# Nanobody design against Bacteroides 3-hydroxylacyl-ACP dehydratase

The target is 3-hydroxylacyl-ACP dehydratase from Bacteroides.

Target sequence: MLLDNFYTILSSELSDSTAWIIQIELNPGHPVYQGHFPGHPVVPGVCLLQLIKECVEDIRQQKLQVAQVSSCKFLSAINPIVTPYISVALTFKETGEGILQLQAEGTVKEGIVKENIVKENSVKEYTIEENSVEENTVKNECFIKLKAALTPTV

Starting nanobody, numbered sequentially along the chain: QVQLVESGGGLVQAGASLRLSCAASGSIFKYGLTIMGWYRQAPGKQRELVAAIRSGSGYTNYADSVKGRFTISRDRAKNMVYLQMNSLKPEDTAVYYCNFLYYVGTRRESSWGQGTQVTVSS

The predicted pose of the binder on its target:
């Protein structure tokens, strides 16, 4: 699988606003970051698209393919070492003939982990922030907006 | 509200081992569980981090004083976290608390257990 061990779905829930909210932890140790980019890991845009498609597949319990991308805006780069926690909001509806119209937004979850950079081979030590709950609301910044059509894979 | 229950504490001699367990209530499945950890507080001292593990990746972090002696692990399917404590020293005597960090929507939340006493006699 292209995205094997790339991320973990932490939770999936239908919100009051009729969007699915998926909480995700990115794996900063994934081999893709050795080449993208040495010393400056950035989540590749194509991996974000695949991740979003896989989130929809998980919700629908159905294999899908991207039939058309009508809009995709990459609003900021994601360093998975610095901001490993993201949230994906998914709204989709079936429009006939098995086509799903998808709107998706990805947001970064800031302020949950203070990083101690410890050493070697790009593996970093992460610590629990004991007194980080001064504010219960985590600042969210949108890093991707996507509109696409998905169809079943046979 | 997530409730946490620790178990496995006790009185042991220096050099012995103990294994702590922490179980989360089933409601945690609705939230984005991020980090699970163990803290400890000795009498007259501030609570300190002992070990932490990321729910997704499994990356761990340890206090310098316990590196090589303690091992944190988790079972994501059961929402359990464990602390294997080997080569215990009198300095490890404390109340040990488990802590889970998780998202509830846009809010970051944490839950603490009631604590389990570990006493290491010389």
């Amino acid at each position: 699988m292209l995205l094997d061990n790339f991320y973990t779905i932490l939770s999936s829930e239908l919100s009051d606003s009729t969007a699915w909210i998926i909480q995700i932890e990115l794996n900063p140790g994934h081999p893709v970051y050795q080449g993208h980019f040495p010393g400056h890991p950035v989540v590749p845009g194509v991996c974000l698209l695949q991740l979003i498609k896989e989130c929809v597949e998980d919700i629908r319990q159905q294999k899908l393919q991207v039939a058309q991308v009508s809009s995709c805006k990459f609003l900021s780069a994601i360093n998975p070492i610095v901001t490993p926690y993201i949230s994906v909001a998914l709204t989709f509806k079936e429009t006939g003939e098995g086509i799903l119209q998808l709107q998706a937004e990805g947001t970064v979850k800031e302020g949950i982990v203070k990083e101690n950079i410890v050493k070697e081979n790009s593996v970093k030590e992460y610590t629990i922030e004991e007194n980080s709950v001064e504010e219960n609301t985590v600042k969210n910044e949108c890093f991707i907006k996507l509109k696409a059509a998905l169809t079943p894979t046979v | 509200q997530v409730q946490l229950v620790e178990s496995g504490g006790g009185l042991v001699q220096a050099g012995a081992s103990l294994r702590l367990s922490c179980a989360a209530s089933g409601s945690i499945f609705k939230y984005g569980l991020t980090i699970m950890g163990w803290y400890r507080q000795a009498p007259g001292k501030q609570r300190e981090l002992v070990a932490a593990i990321r729910s997704g990746s499994g990356y761990t972090n340890y206090a310098d004083s316990v590196k090589g002696r303690f091992t944190i692990s988790r079972d994501r399917a059961k929402n359990m976290v464990y602390l294997q404590m080997n080569s215990l020293k009198p300095e490890d005597t404390a109340v040990y608390y488990c802590n889970f960090l998780y998202y509830v929507g846009t809010r970051r939340e944490s839950s603490w257990g009631q604590g389990t006493q570990v006493t290491v006699s010389s």

All structures and effects on binding are computed rather than measured, and reflect how a prediction model judges the interface.

## CDR1 and target Y85

The first variant, I35L in the binder's CDR1, ranks lower than the starting design. I35 rests against target I128, whereas the leucine variant cannot be placed reliably, so contacts do not explain the loss. The starting design remains the template, the best design so far, on which the next swap is made.

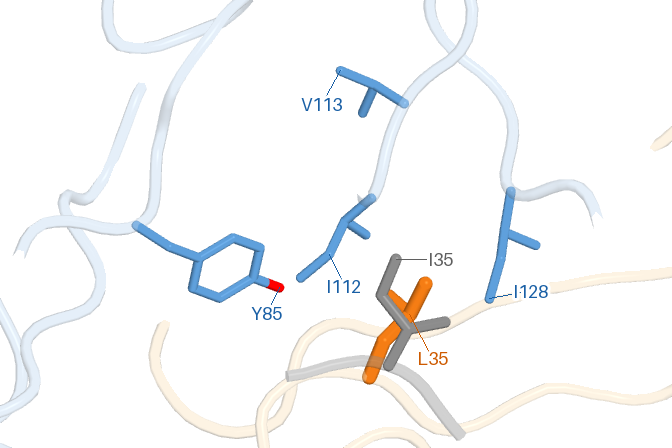
I35L is shown near target Y85 and I128, with the old side chain gray, the new one orange and target residues blue. Dashes in these pictures mark polar contacts in a single prediction; the text counts only contacts that most of the models share.

T34L is expected to enhance affinity. Both side chains lie against target Y85, but L34 adds a backbone hydrogen bond to it. The pose shifts: binder Y103 trades packing on target Y85 and K109 for a hydrogen bond to target Q23. Target K109 now meets binder R108 and bonds to the backbone of binder T106 instead of G105. The larger, nonpolar leucine may seat the loop better against the aromatic ring. This variant becomes the template.

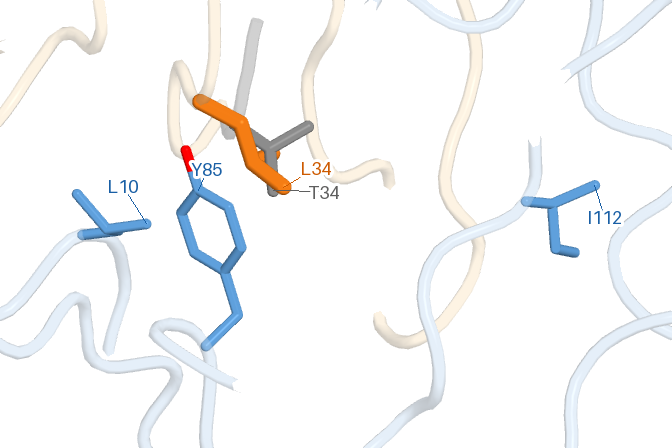
T34L is shown with target L10, Y85 and I112.

With L34N, predicted affinity is far lower. No dependable pose emerges to replace the one in which L34 holds target Y85. Asparagine is close to leucine in size but polar, which suggests that the site favors hydrophobic character.

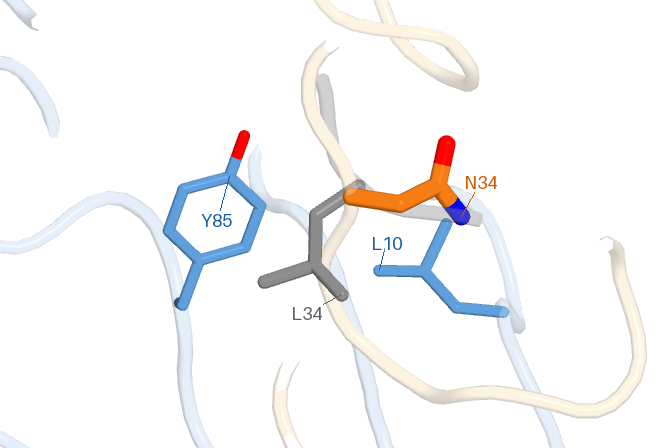
L34N is laid onto the earlier design's pose, beside target L10 and Y85.

L34P is predicted to be very harmful, and its placement is uncertain. Proline restricts the backbone and lacks an amide hydrogen, so it may disrupt the geometry behind the bond to target Y85. The template keeps L34.

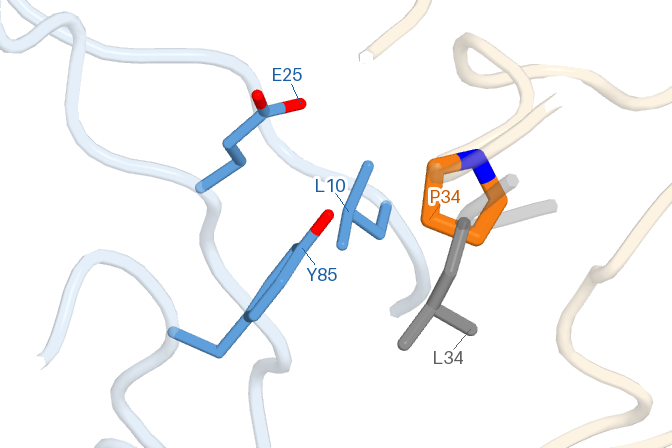
L34P is shown with target L10, E25 and Y85.

Two residues along, M36P ranks far lower than the template. M36 has no consistent target contact, yet the variant has no reliable pose. This position usually faces a nanobody's core, so proline may disturb the fold that supports CDR1. The swap is dropped.

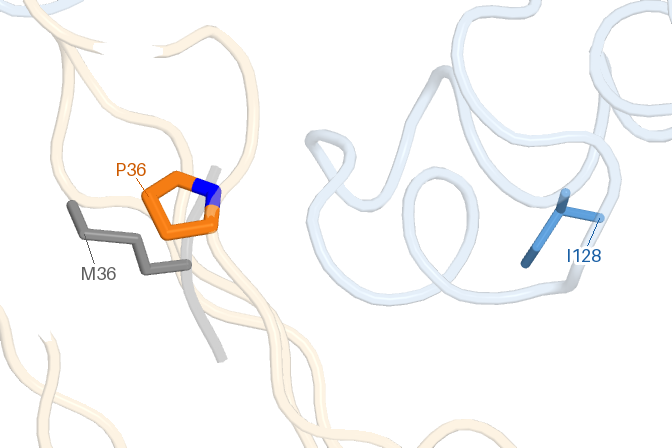
M36P is shown with target I128.

## CDR3 and neighboring CDR1

R108I is expected to help greatly. R108 lies against target K109, placing two positive charges close together, while I108 packs against target I112. As the pose adjusts, binder R54 gains a hydrogen bond to the backbone of target I81. Target K109 regains its contact with binder Y103 and loses its bond to binder T106. Exchanging likely charge repulsion for hydrophobic packing plausibly explains the gain, and I108 enters the template.

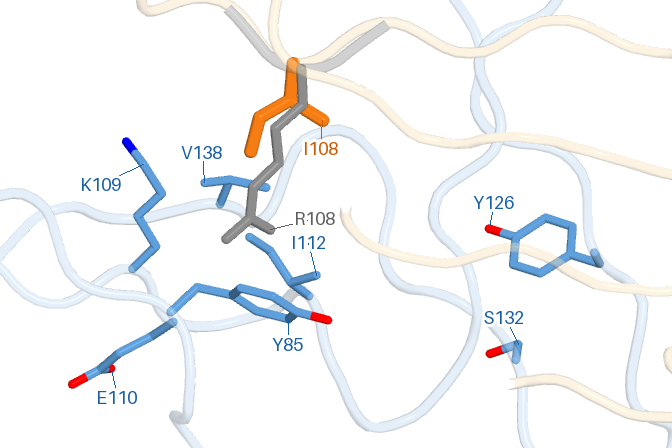
R108I is shown among target residues including Y85, K109 and I112.

For I35L + S110N, predicted affinity is higher. I35, which by now packs against target Y85, gives way to a leucine that only grazes it. N110 brushes target V133, where serine had no steady contact, and a shift in pose brings binder L34 onto target L10. That added packing may matter more than either new side chain's own contacts. I35L alone ranks lower in the starting design, but the template has changed since, so neither swap can take the credit. Both are carried forward.

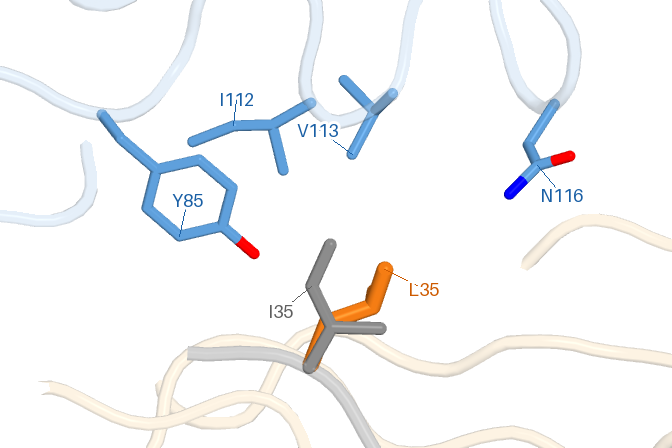
I35L is shown with target Y85, I112, V113 and N116.

R107P is expected to reduce affinity sharply. R107 sits against target E135, an oppositely charged partner, and the proline variant yields no trustworthy pose. Losing that pairing, constraining CDR3, or both could be responsible. R107 stays.

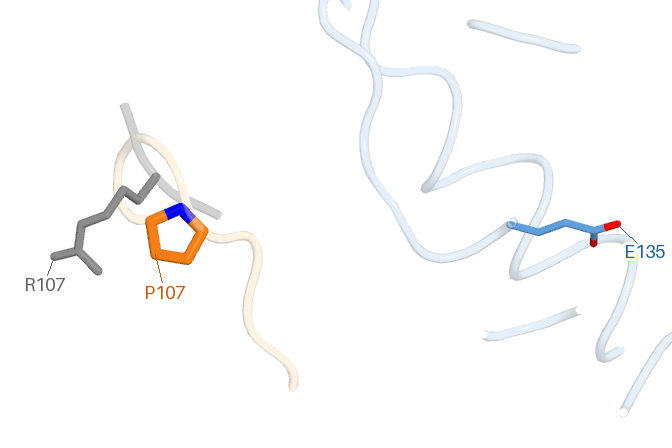
R107P is shown with target E135.

## CDR2 and the surface around target E25

In CDR2, R54Y ranks far lower. R54 packs against target E25 and P84 and donates hydrogen bonds to the backbone of target P80 and I81. The variant cannot be positioned with confidence. Tyrosine probably cannot replace a flexible, positive side chain that reaches two carbonyls beside an acidic residue, and the template is unchanged.

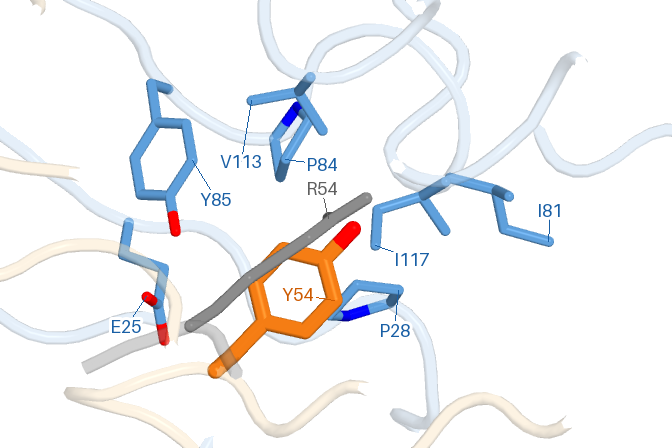
R54Y is shown among target residues including E25, I81 and P84.

The pair L34I + T106P is expected to hurt. I34 keeps the packing and backbone bond with target Y85 but loses target L10. P106 gives up threonine's contact with target I21 and only skims target K109 and E135. In the shifted pose, binder N61 reaches target Y126, but binder R54 loses its bond to target P80 and binder I108 leaves target K109. Either swap could account for the decline, and neither is kept.

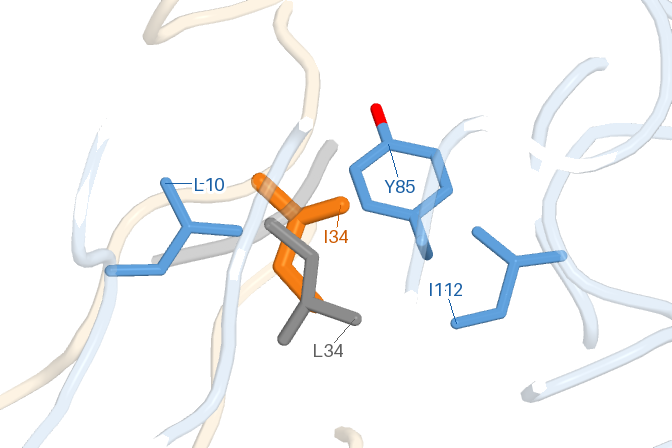
L34I is shown with target L10, Y85 and I112.

G56A + Y103P is predicted to be very harmful. In the template, the G56 backbone bonds to target E25, while Y103 bonds to target Q23 and packs against target Q23 and K109. With no credible pose for the variant, the cause is open: alanine might strain a turn suited to glycine, and proline removes the aromatic ring while constraining CDR3. Both are discarded.

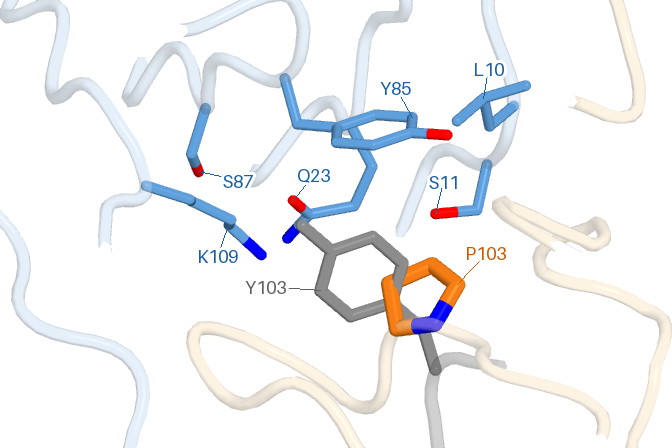
Y103P is shown among target residues including Q23, Y85 and K109.

Predicted affinity is much lower with Y59D. The Y59 ring lies against target P28, a common pairing of aromatic and proline rings. The variant has no well-defined placement, but a short, charged aspartate seems poorly suited to covering this nonpolar spot. Y59 is retained.

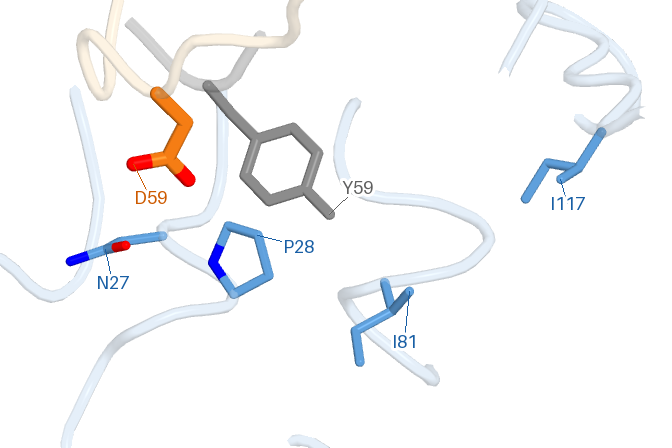
Y59D is shown with target N27, P28, I81 and I117.

## The target strands bearing L10, I21 and Q23

L35I + T106S ranks lower than the template. I35 restores fuller packing against target Y85, but binder L34 loses target L10. S106, lacking threonine's methyl group, leaves target I21 and makes only glancing contact with target Q23. The lost hydrophobic contacts may outweigh the regained one, though the two swaps cannot be separated. The template stands.

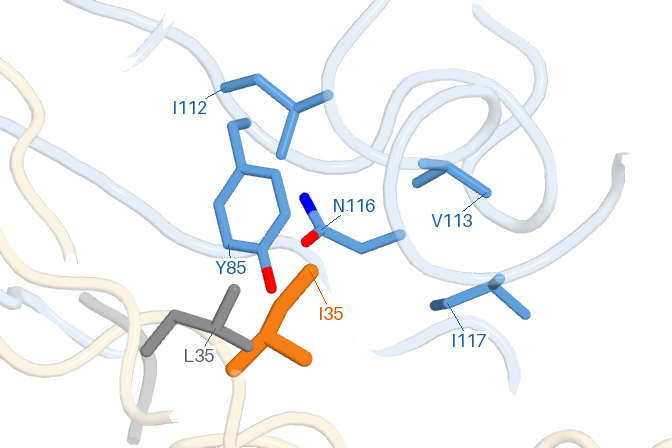
L35I is shown among target residues including Y85, I112 and V113.

Y103N is expected to hurt badly. Asparagine hardly reaches target Q23 and K109, and the hydrogen bond to Q23 disappears. The binder shifts, bringing its L35 and N61 against target Y126 while its L34 leaves target L10. A polar group apparently achieves little here without tyrosine's reach and packing surface, so Y103 remains.

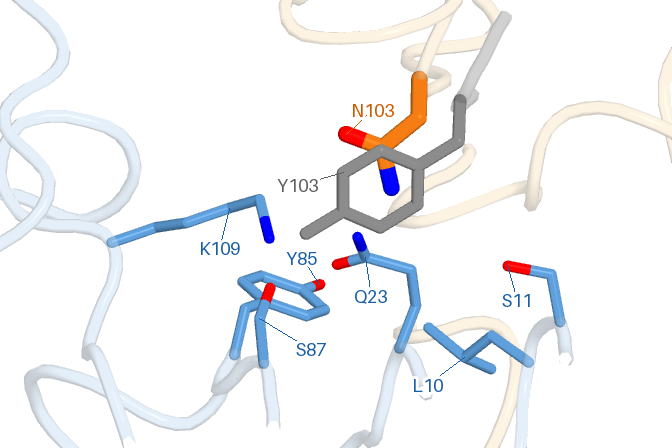
Y103N is shown among target residues including L10, Q23 and K109.

At the same position, Y103W is expected to reduce affinity. Tryptophan preserves packing against target Q23 and K109 but loses the hydrogen bond. The pose moves, with binder I108 gaining target V133 and binder L34 losing target L10. The penalty is milder than for asparagine, suggesting that an aromatic ring does part of the job and tyrosine's hydroxyl or closer fit does the rest. The swap is not adopted.

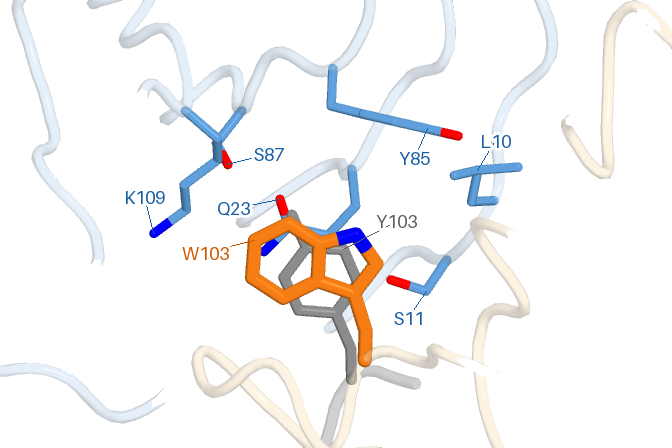
Y103W is shown among target residues including L10, Q23 and K109.

## The complete interface

The best design carries T34L + I35L + R108I + S110N. It ranks far higher than the starting nanobody, and its interface is predicted with confidence.

Final sequence: QVQLVESGGGLVQAGASLRLSCAASGSIFKYGLLLMGWYRQAPGKQRELVAAIRSGSGYTNYADSVKGRFTISRDRAKNMVYLQMNSLKPEDTAVYYCNFLYYVGTRIENSWGQGTQVTVSS

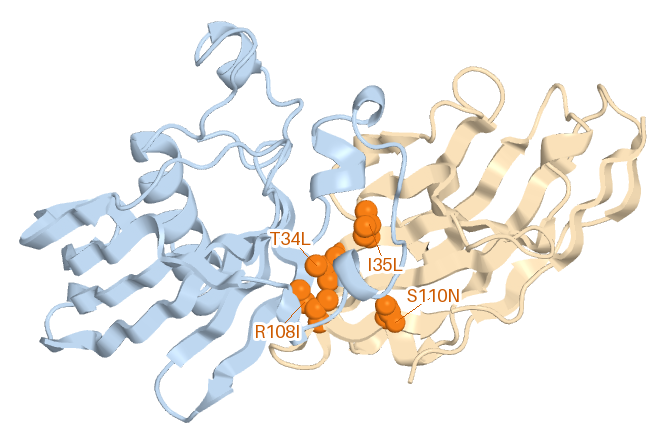
The final complex is shown with the target pale blue, the binder pale orange and the side chains that differ from the start as orange spheres.

The predictions favor hydrophobic side chains at two binder positions: leucine at 34, against target L10 and Y85, and isoleucine at 108, against target K109 and I112. At binder position 103 they favor tyrosine, which combines aromatic packing with a hydrogen bond to target Q23. Binder L35 and N110 are supported only as a pair.

In CDR2, the modelled interface uses binder R54 to bond to the target backbone at P80 and I81, binder G56 and S57 to bond to target E25, and the ring of binder Y59 to cover target P28. In CDR3, binder T106 meets target I21 and binder R107 complements target E135.

The predictions argue against polar residues at binder position 34, arginine at 108, tyrosine at 54, and short polar replacements for the tyrosines at 59 and 103. Every variant that introduces proline into CDR1 or CDR3, alone or with a second swap, also ranks lower.